The target is a putative gamma-glutamylcyclotransferase from Rhodospirillales.

Target sequence: MADAEQPAGGTVTMAFFFYGTLMDSKVLARIAGETVSPACMETAIIEGYRRVYVAGAWYPMLVAAAGGRVEGRLVHGLGRRAADAIVRYEGGGYVQRQVTVETASRGPVPAWTFMARPGVEASAEEWRLDSWRRRHKKRYLRLTEAGLEE

Starting nanobody: EVQLQASGGGFVQPGGSLRLSCAASGYTLGFYAVGWFRQAPGKEREFVSAIGSSGGGGTYYADSVKGRFTISRDNSKNTVYLQMNSLRAEDTATYYCAPGPGGILKLLLGPYDYWGQGTQVTVSS

Predicted starting complex, target first:
């Protein structure tokens, strides 16, 4: 009997909210293995959190903070392969969770995001994308261009 | 805090081999990517190799060690190993290991400086 399963490479139906290094479109494209159209991206805000460095790392996590707001990137239209690559990038110290994010275009919408597991230690220092871009992005893109075995 | 212990260093002649160990206590290392870094006197810490979590992620090697070093994981011992073969004088350094809750590509985002002592590897005739 022929398999009536969905076509290979189908689009993931719920958007992703990125609040860290994947807000950068070049990093996202490198990790996802596909270019994401600007038309599939918009600014979004998650409420009730602040964004800080993971202790000892140059990438962030969200921690609960009453009244806090974190600006990030809502991305639609990622394929299954891209979503899987993103899960591998985020790693076992993070879990995929459904959250509500605020958008200018449609107000609150559901999205997937990646929350650090209990036990991952936060630092007190706020993480900012522009700081990461200045200090680390060029070297990071160079390193991920060469020799990665997955 | 997360605590890792690097061990297995020593003195070896050029061409020799050593195996370094990175062991964790108090948590399950298999959920983390683990990276090896090294620092020679007067130089900045540099990336050597990384291995992904047990759920996948593969391995990565700096060009300077590719083909000579092999990283591996033994979850039954909660330990990651770095097998170093064909050692050269320029491999002389203190070696450190660090876990990352992110995958291997996140480990490449930078060093993890807040853990334990390293282990000294000295390659000299």
């Amino acid at each position: 009997m022929a398999d009536a399963e969905q076509p290979a490479g189908g689009t993931v139906t719920m958007a992703f909210f990125f609040y860290g290094t994947l807000m950068d479109s070049k990093v996202l494209a490198r990790i996802a293995g596909e270019t994401v159209s600007p038309a599939c991206m918009e600014t979004a805000i998650i409420e009730g959190y602040r964004r800080v460095y993971v202790a000892g790392a140059w990438y962030p996590m969200l921690v609960a903070a009453a009244g806090g707001r974190v600006e990030g990137r809502l991305v639609h239209g990622l394929g299954r392969r891209a979503a899987d690559a993103i899960v591998r990038y985020e790693g076992g110290g993070y879990v995929q969770r459904q959250v509500t994010v605020e958008t200018a275009s449609r107000g609150p919408v559901p999205a997937w995001t990646f929350m650090a597991r209990p036990g991952v230690e936060a630092s007190a220092e706020e993480w900012r994308l522009d700081s990461w871009r200045r200090r680390h992005k060029k070297r990071y893109l160079r390193l991920t261009e060469a020799g990665l075995e997955e | 805090e997360v605590q890792l212990q690097a061990s297995g260093g020593g003195f070896v002649q050029p061409g020799g081999s050593l195996r370094l160990s990175c062991a964790a206590s108090g948590y399950t290392l298999g959920f983390y990517a683990v990276g090896w870094f090294r620092q020679a006197p007067g130089k900045e810490r540099e990336f050597v190799s990384a291995i992904g979590s047990s759920g996948g992620g593969g391995t990565y090697y700096a060009d300077s060690v590719k083909g000579r070093f092999t990283i591996s994981r033994d979850n039954s011992k909660n330990t990651v190993y770095l097998q170093m073969n064909s050692l050269r004088a320029e491999d002389t350094a203190t070696y450190y290991c660090a876990p990352g809750p992110g995958g291997i590509l996140k480990l490449l985002l930078g060093p993890y400086d807040y853990w334990g002592q390293g282990t000294q590897v000295t390659v000299s005739s």

None of these binders has been made or tested; every structure and binding effect is a prediction.

## Trial 1: F31 and L108

We begin with F31→N in CDR1 and L108→E in CDR3. F31 grazes target G92 and G93, while L108 rests on target Y140.

The predicted effect is weaker binding, so the starting design remains the running best. No reliable pose emerges. A charge may sit poorly against that aromatic ring, but either edit could be responsible.

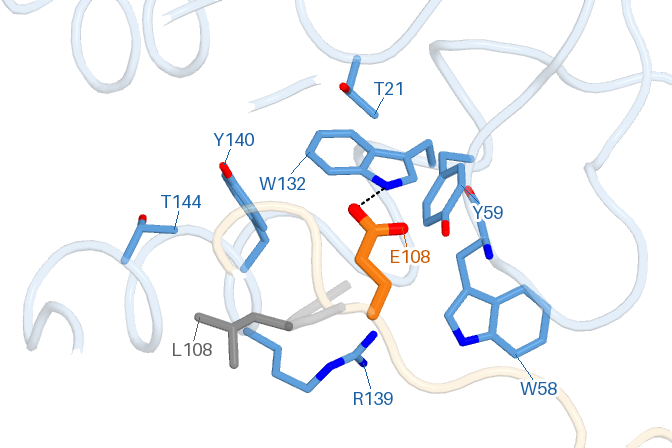
L108→E near target Y140, with the old side chain gray, the new one orange and target residues blue. These views use one predicted model apiece and draw its polar contacts as dashes; the text counts only contacts that most of the models share.

## Trial 2: K106 and L109

Next come K106→Y and L109→T, both in CDR3. K106 lies against target Y59 and Y89 and forms a salt bridge with E90; L109 touches target Y59, W132 and Y140.

This binder is predicted to engage less tightly than the running best. Its placement is uncertain, though losing a charge pair and nonpolar surface could explain the decline.

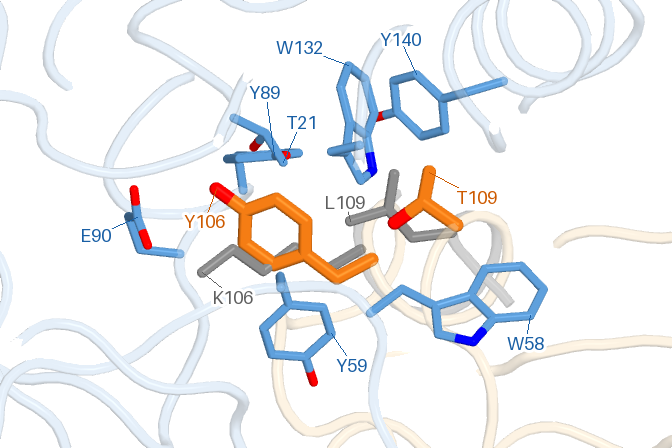
K106→Y and L109→T laid onto the earlier pose, near target E90 and W132.

## Trial 3: K106 and Y114

Now take K106→F with Y114→F. The lysine pairs with target E90; Y114 touches target A55 and G56, hydrogen-bonding to the A55 backbone.

As a result, computed affinity decreases. We get no dependable pose, but phenylalanine can supply neither polar interaction.

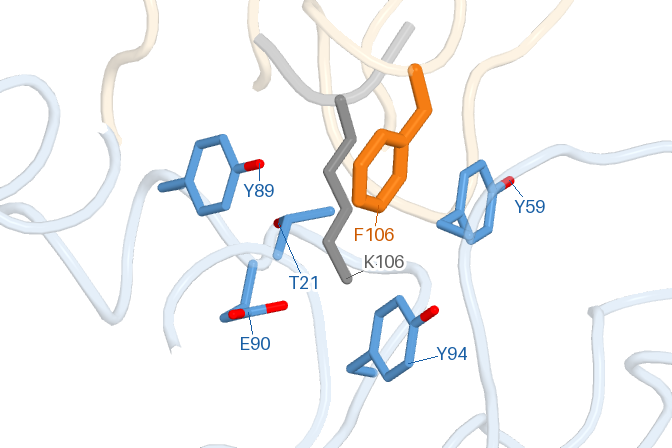
K106→F beside target Y59, Y89 and E90.

## Trial 4: G100 and Y112

Here CDR3 receives G100→F and Y112→R. G100 only brushes target Y59, and Y112 only brushes target G56.

The expected effect is much stronger binding, and both edits enter the running best. R112 lies along target Y53, G56, A57 and W58, with a backbone hydrogen bond to G56 and a salt bridge to E125. Binder G103 gains a backbone bond to target E90, while P101 loses its own to target G93. Since F100 still hardly reaches the target, arginine's length and charge look like the explanation, although neither edit is tested alone.

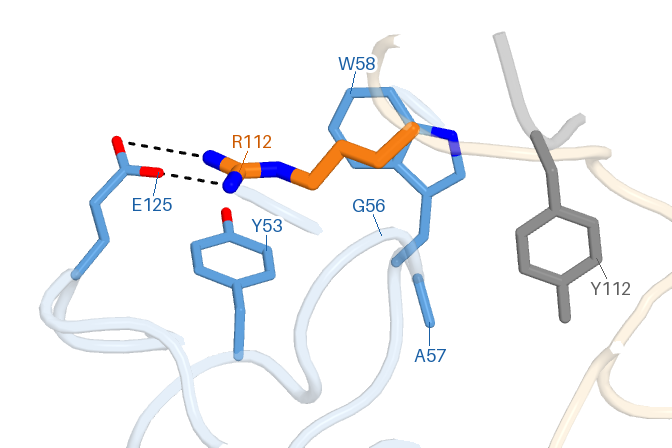
Y112→R near target W58 and E125, with the old binder laid onto the new pose.

## Trial 5: G103 and L109

Consider G103→L with L109→F. G103 bonds backbone to backbone with target Y89 and E90; L109 nestles among target W58, W132, H136, R139 and Y140.

The modelled binder holds far less tightly than the running best and finds no convincing pose. Either larger side chain may crowd a close fit.

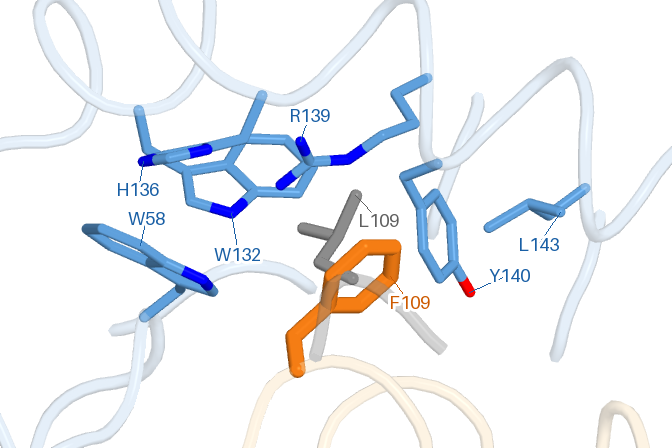
L109→F among target W58, W132 and Y140.

## Trial 6: G102 and G103

G102→Y and G103→V replace neighboring glycines. G102 skims target Y59 and the stretch around G91, while G103 bonds to the target backbone.

Predicted affinity falls sharply. Without a trustworthy structure, we can only infer that this turn needs glycine's smallness or flexibility.

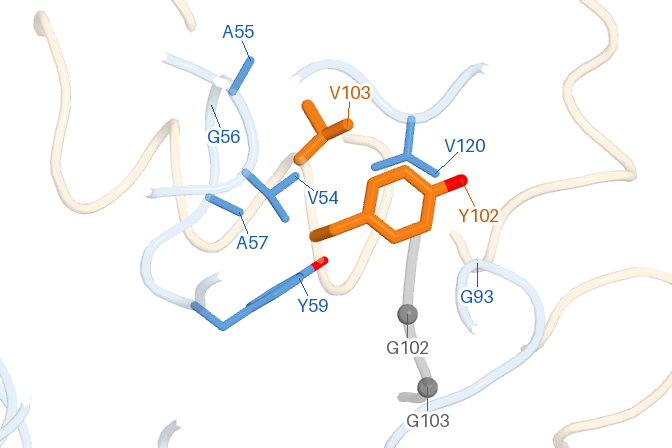
G102→Y and G103→V laid onto the earlier pose, near target Y59 and G93.

## Trial 7: P101 and L105

We turn to P101→A and L105→N. P101 touches target V120, and L105 touches target I31 and Y89; their backbones bond to target Y59 and Y140, respectively.

The computed effect is much weaker binding. Those contacts all survive, and A101 even adds some. Elsewhere, binder Y60 loses its bond to target L143, and binder L109 leaves target W132. Losing proline's rigidity may matter, but the contacts give no clear answer.

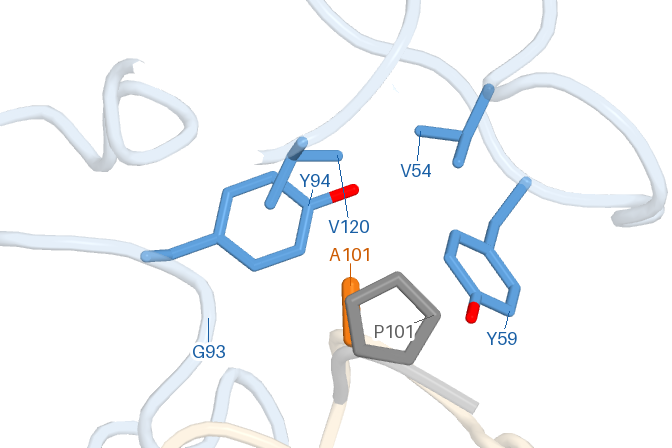
P101→A near target Y59, Y94 and V120.

## Trial 8: G102 and L108

Next are G102→N and L108→F. G102 sits lightly against the target around E90, and L108 now leans on target L143.

This binder is expected to engage far less tightly than the running best. It cannot be placed with confidence; added bulk at either site could be the trouble.

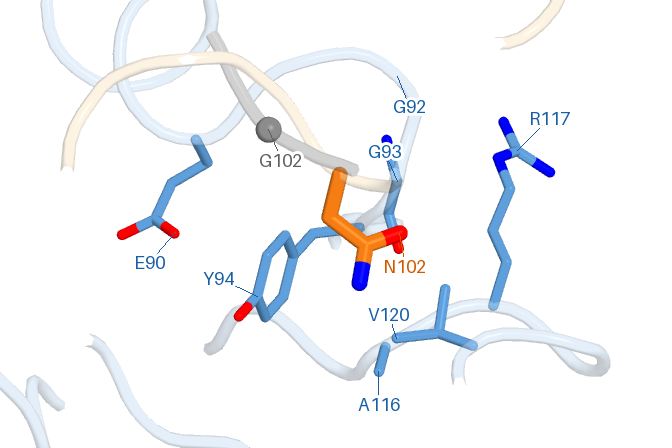
G102→N laid onto the earlier pose, near target E90 and G93.

## Trial 9: K106 and R112

K106→Y and R112→P change the partners of target E90 and E125.

As a result, modelled affinity drops steeply, with no settled pose. Neither replacement can form a salt bridge, and proline also lacks a backbone hydrogen to donate, so lost polar pairing is a plausible cause.

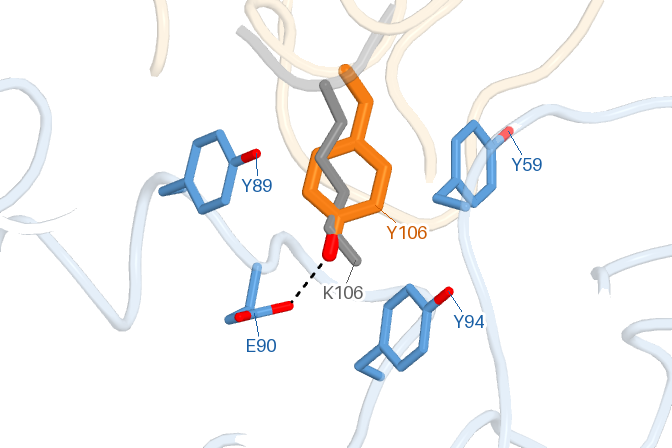
K106→Y beside target E90 and Y94.

## Trial 10: F100 and G103

Now we have F100→R and G103→I. F100 grazes target Y59, and G103 bonds to target Y89 and E90.

The predicted effect is far weaker binding. The pose is unresolved, but branched isoleucine may obstruct the close approach of the backbones.

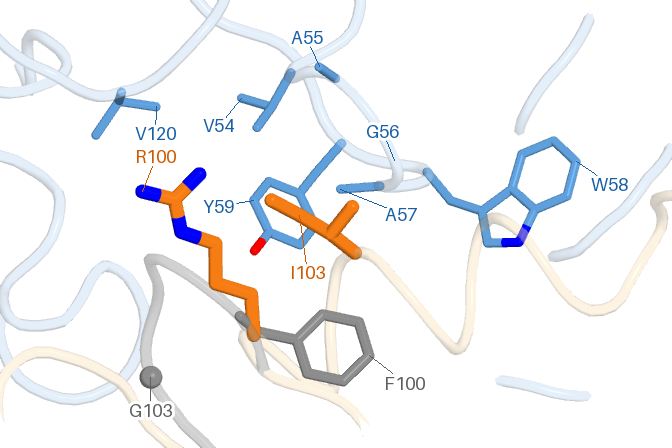
F100→R and G103→I laid onto the earlier pose, near target W58 and Y59.

## Trial 11: P101 and G110

Take P101→F with G110→K. P101 rests on target V120, while G110 just reaches target W58.

The binder bearing them is predicted to hold much less tightly than the running best. No credible pose appears; replacing proline and glycine may reshape the loop.

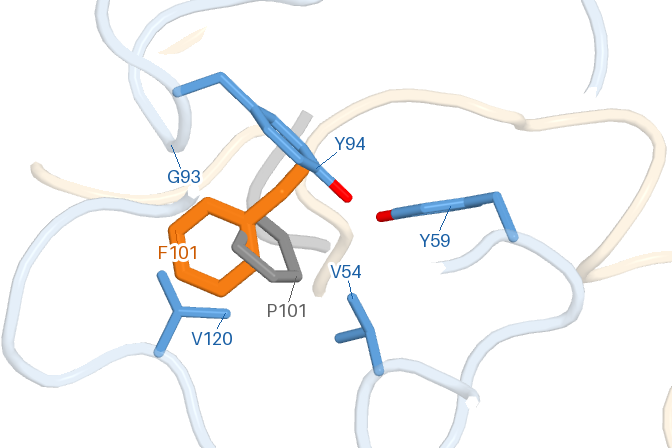
P101→F laid onto the earlier pose, near target Y59 and V120.

## Trial 12: L105 and L109

Here the edits are L105→Y and L109→V. L105 touches target I31 and Y89, and L109 occupies the patch around target W132.

Computed affinity decreases greatly. Y105 adds target T144 and L148 but loses the backbone bond to Y140, and V109 no longer reaches target W132 or R139. Valine may underfill its site, or tyrosine may displace the loop.

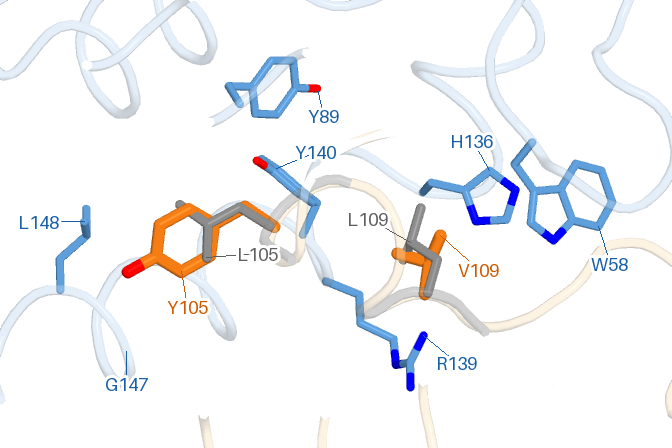
L105→Y and L109→V near target W58, Y89 and Y140.

## Trial 13: F100 and L105

Next come F100→L and L105→Q. F100 skims target Y59; L105 lies on target I31 and Y89.

Binding is expected to get neither much stronger nor much weaker, and the running best stays. L100 meets target A57, while Q105 keeps leucine's contacts, including the backbone bond to target Y140. Position 105 apparently can accept a polar side chain, at least in this pairing.

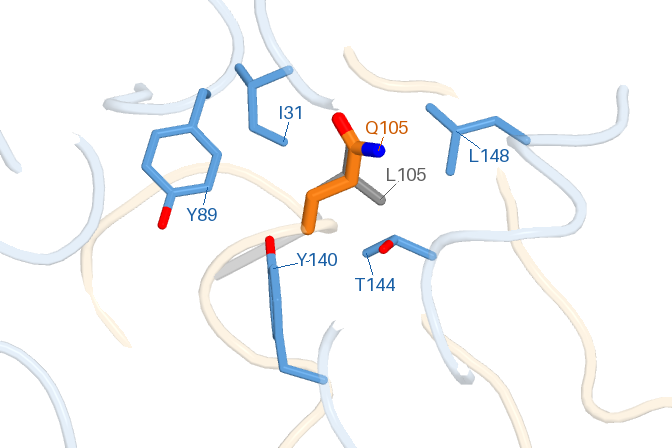
L105→Q beside target I31, Y89 and Y140.

## Trial 14: F100 and P101

F100→W and P101→Y enlarge the residues next to target Y59 and V120.

The modelled binder engages far less tightly than the running best. W100 hydrogen-bonds to target Y59, and Y101 makes backbone bonds to target G92 and G93. However, the binder's framework Y60 loses target L143 and G147, so local gains may come at the expense of the wider fit.

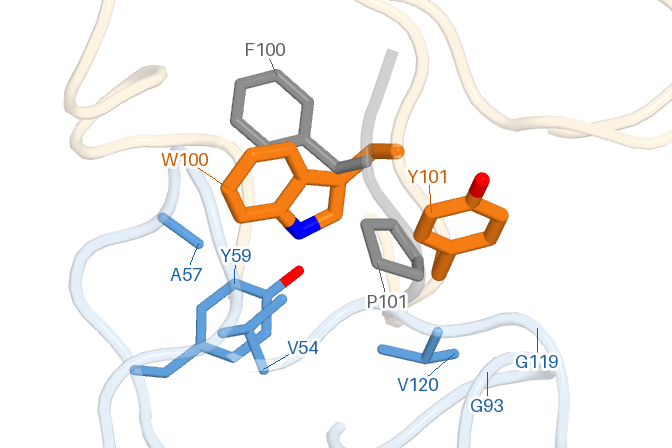
F100→W and P101→Y near target A57, Y59 and V120.

## Trial 15: G103 and K106

Now consider G103→D and K106→Y. Both old residues contact target E90, glycine through its backbone and lysine through its charge.

As a result, predicted affinity plunges. We have no firm pose, but adding an acid near that glutamate while removing its positive partner probably causes repulsion.

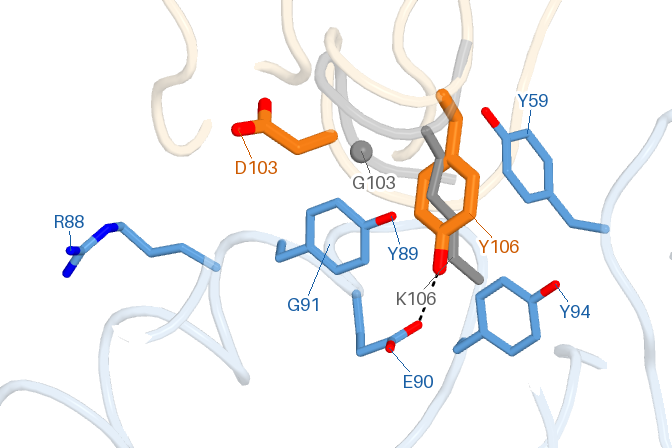
G103→D and K106→Y around target Y89 and E90.

## Trial 16: G56 and L108

This time binder G56→L, in CDR2, accompanies L108→V. The glycine has no steady contact, and L108 touches target L143.

The computed effect is stronger binding, and both edits join the running best. L56 reaches target G91, and V108 fits against target Y140, L143 and T144. Binder P101 regains its backbone bond to target G93, although K106 loses a hydrogen bond to target Y94. The added CDR2 contact, a snugger valine, or both may account for the gain.

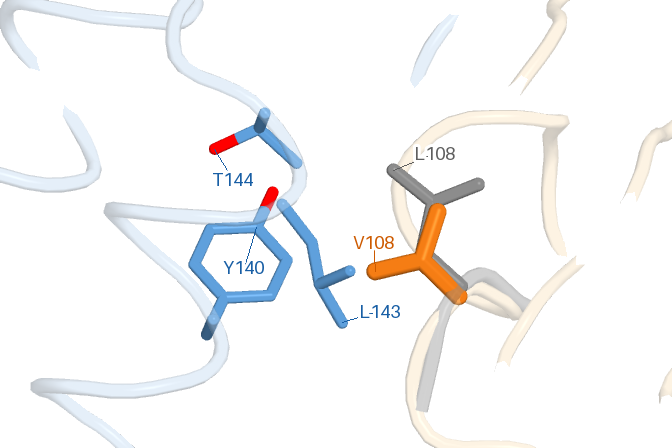
L108→V against target Y140, L143 and T144.

## Trial 17: G103 and K106

Take G103→E with K106→S. G103 bonds to the backbone of target Y89 and E90, and K106 pairs with that glutamate.

This binder is predicted to engage far less tightly than the running best. E103 keeps the backbone bonds and adds hydrogen bonds to target T21 and Y89, but puts its negative charge near E90. S106 touches only target Y59. Trading attraction for repulsion likely outweighs the new bonds.

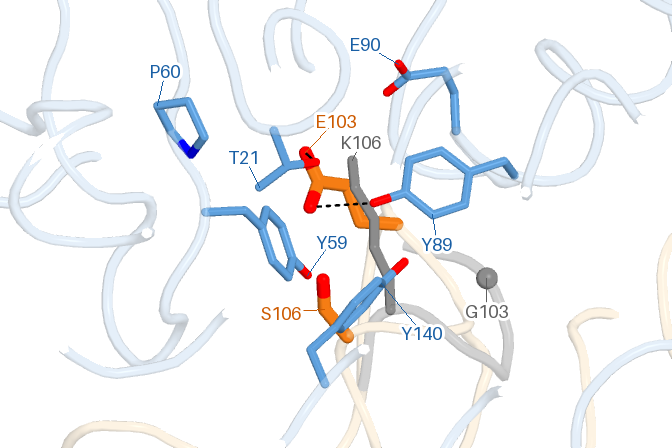
G103→E and K106→S near target T21 and E90, with the old binder laid onto the new pose.

## What this target wants

The best design carries G56→L, G100→F, L108→V and Y112→R, and is predicted to bind far more strongly than the start.

Final nanobody: EVQLQASGGGFVQPGGSLRLSCAASGYTLGFYAVGWFRQAPGKEREFVSAIGSSGLGGTYYADSVKGRFTISRDNSKNTVYLQMNSLRAEDTATYYCAPFPGGILKLVLGPRDYWGQGTQVTVSS

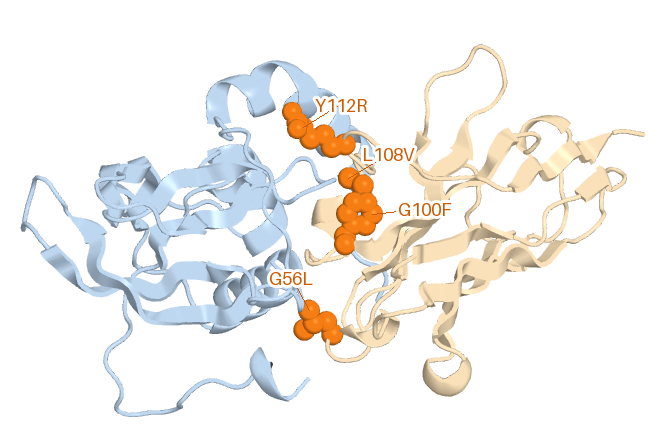
The final complex, with the target pale blue, the binder pale orange and side chains that differ from the start as orange spheres.

The predictions favor an interface carried by CDR3, with long, positive side chains at binder 106 and 112 that lie along aromatic rings and reach target E90 and E125. They favor leucine at 109 beside target W132, and compact valine at 108 together with leucine at 56. Binder 105 can be leucine or, alongside L100, glutamine, while framework Y60 supports the interface near target L143.

They also favor keeping the binder's P101, G102 and G103, which bring its backbone close to the target. Because the edits come in pairs, individual blame is uncertain, but the predictions argue against bulk in that turn, acids near target E90, removing the binder's K106, and resizing its L109.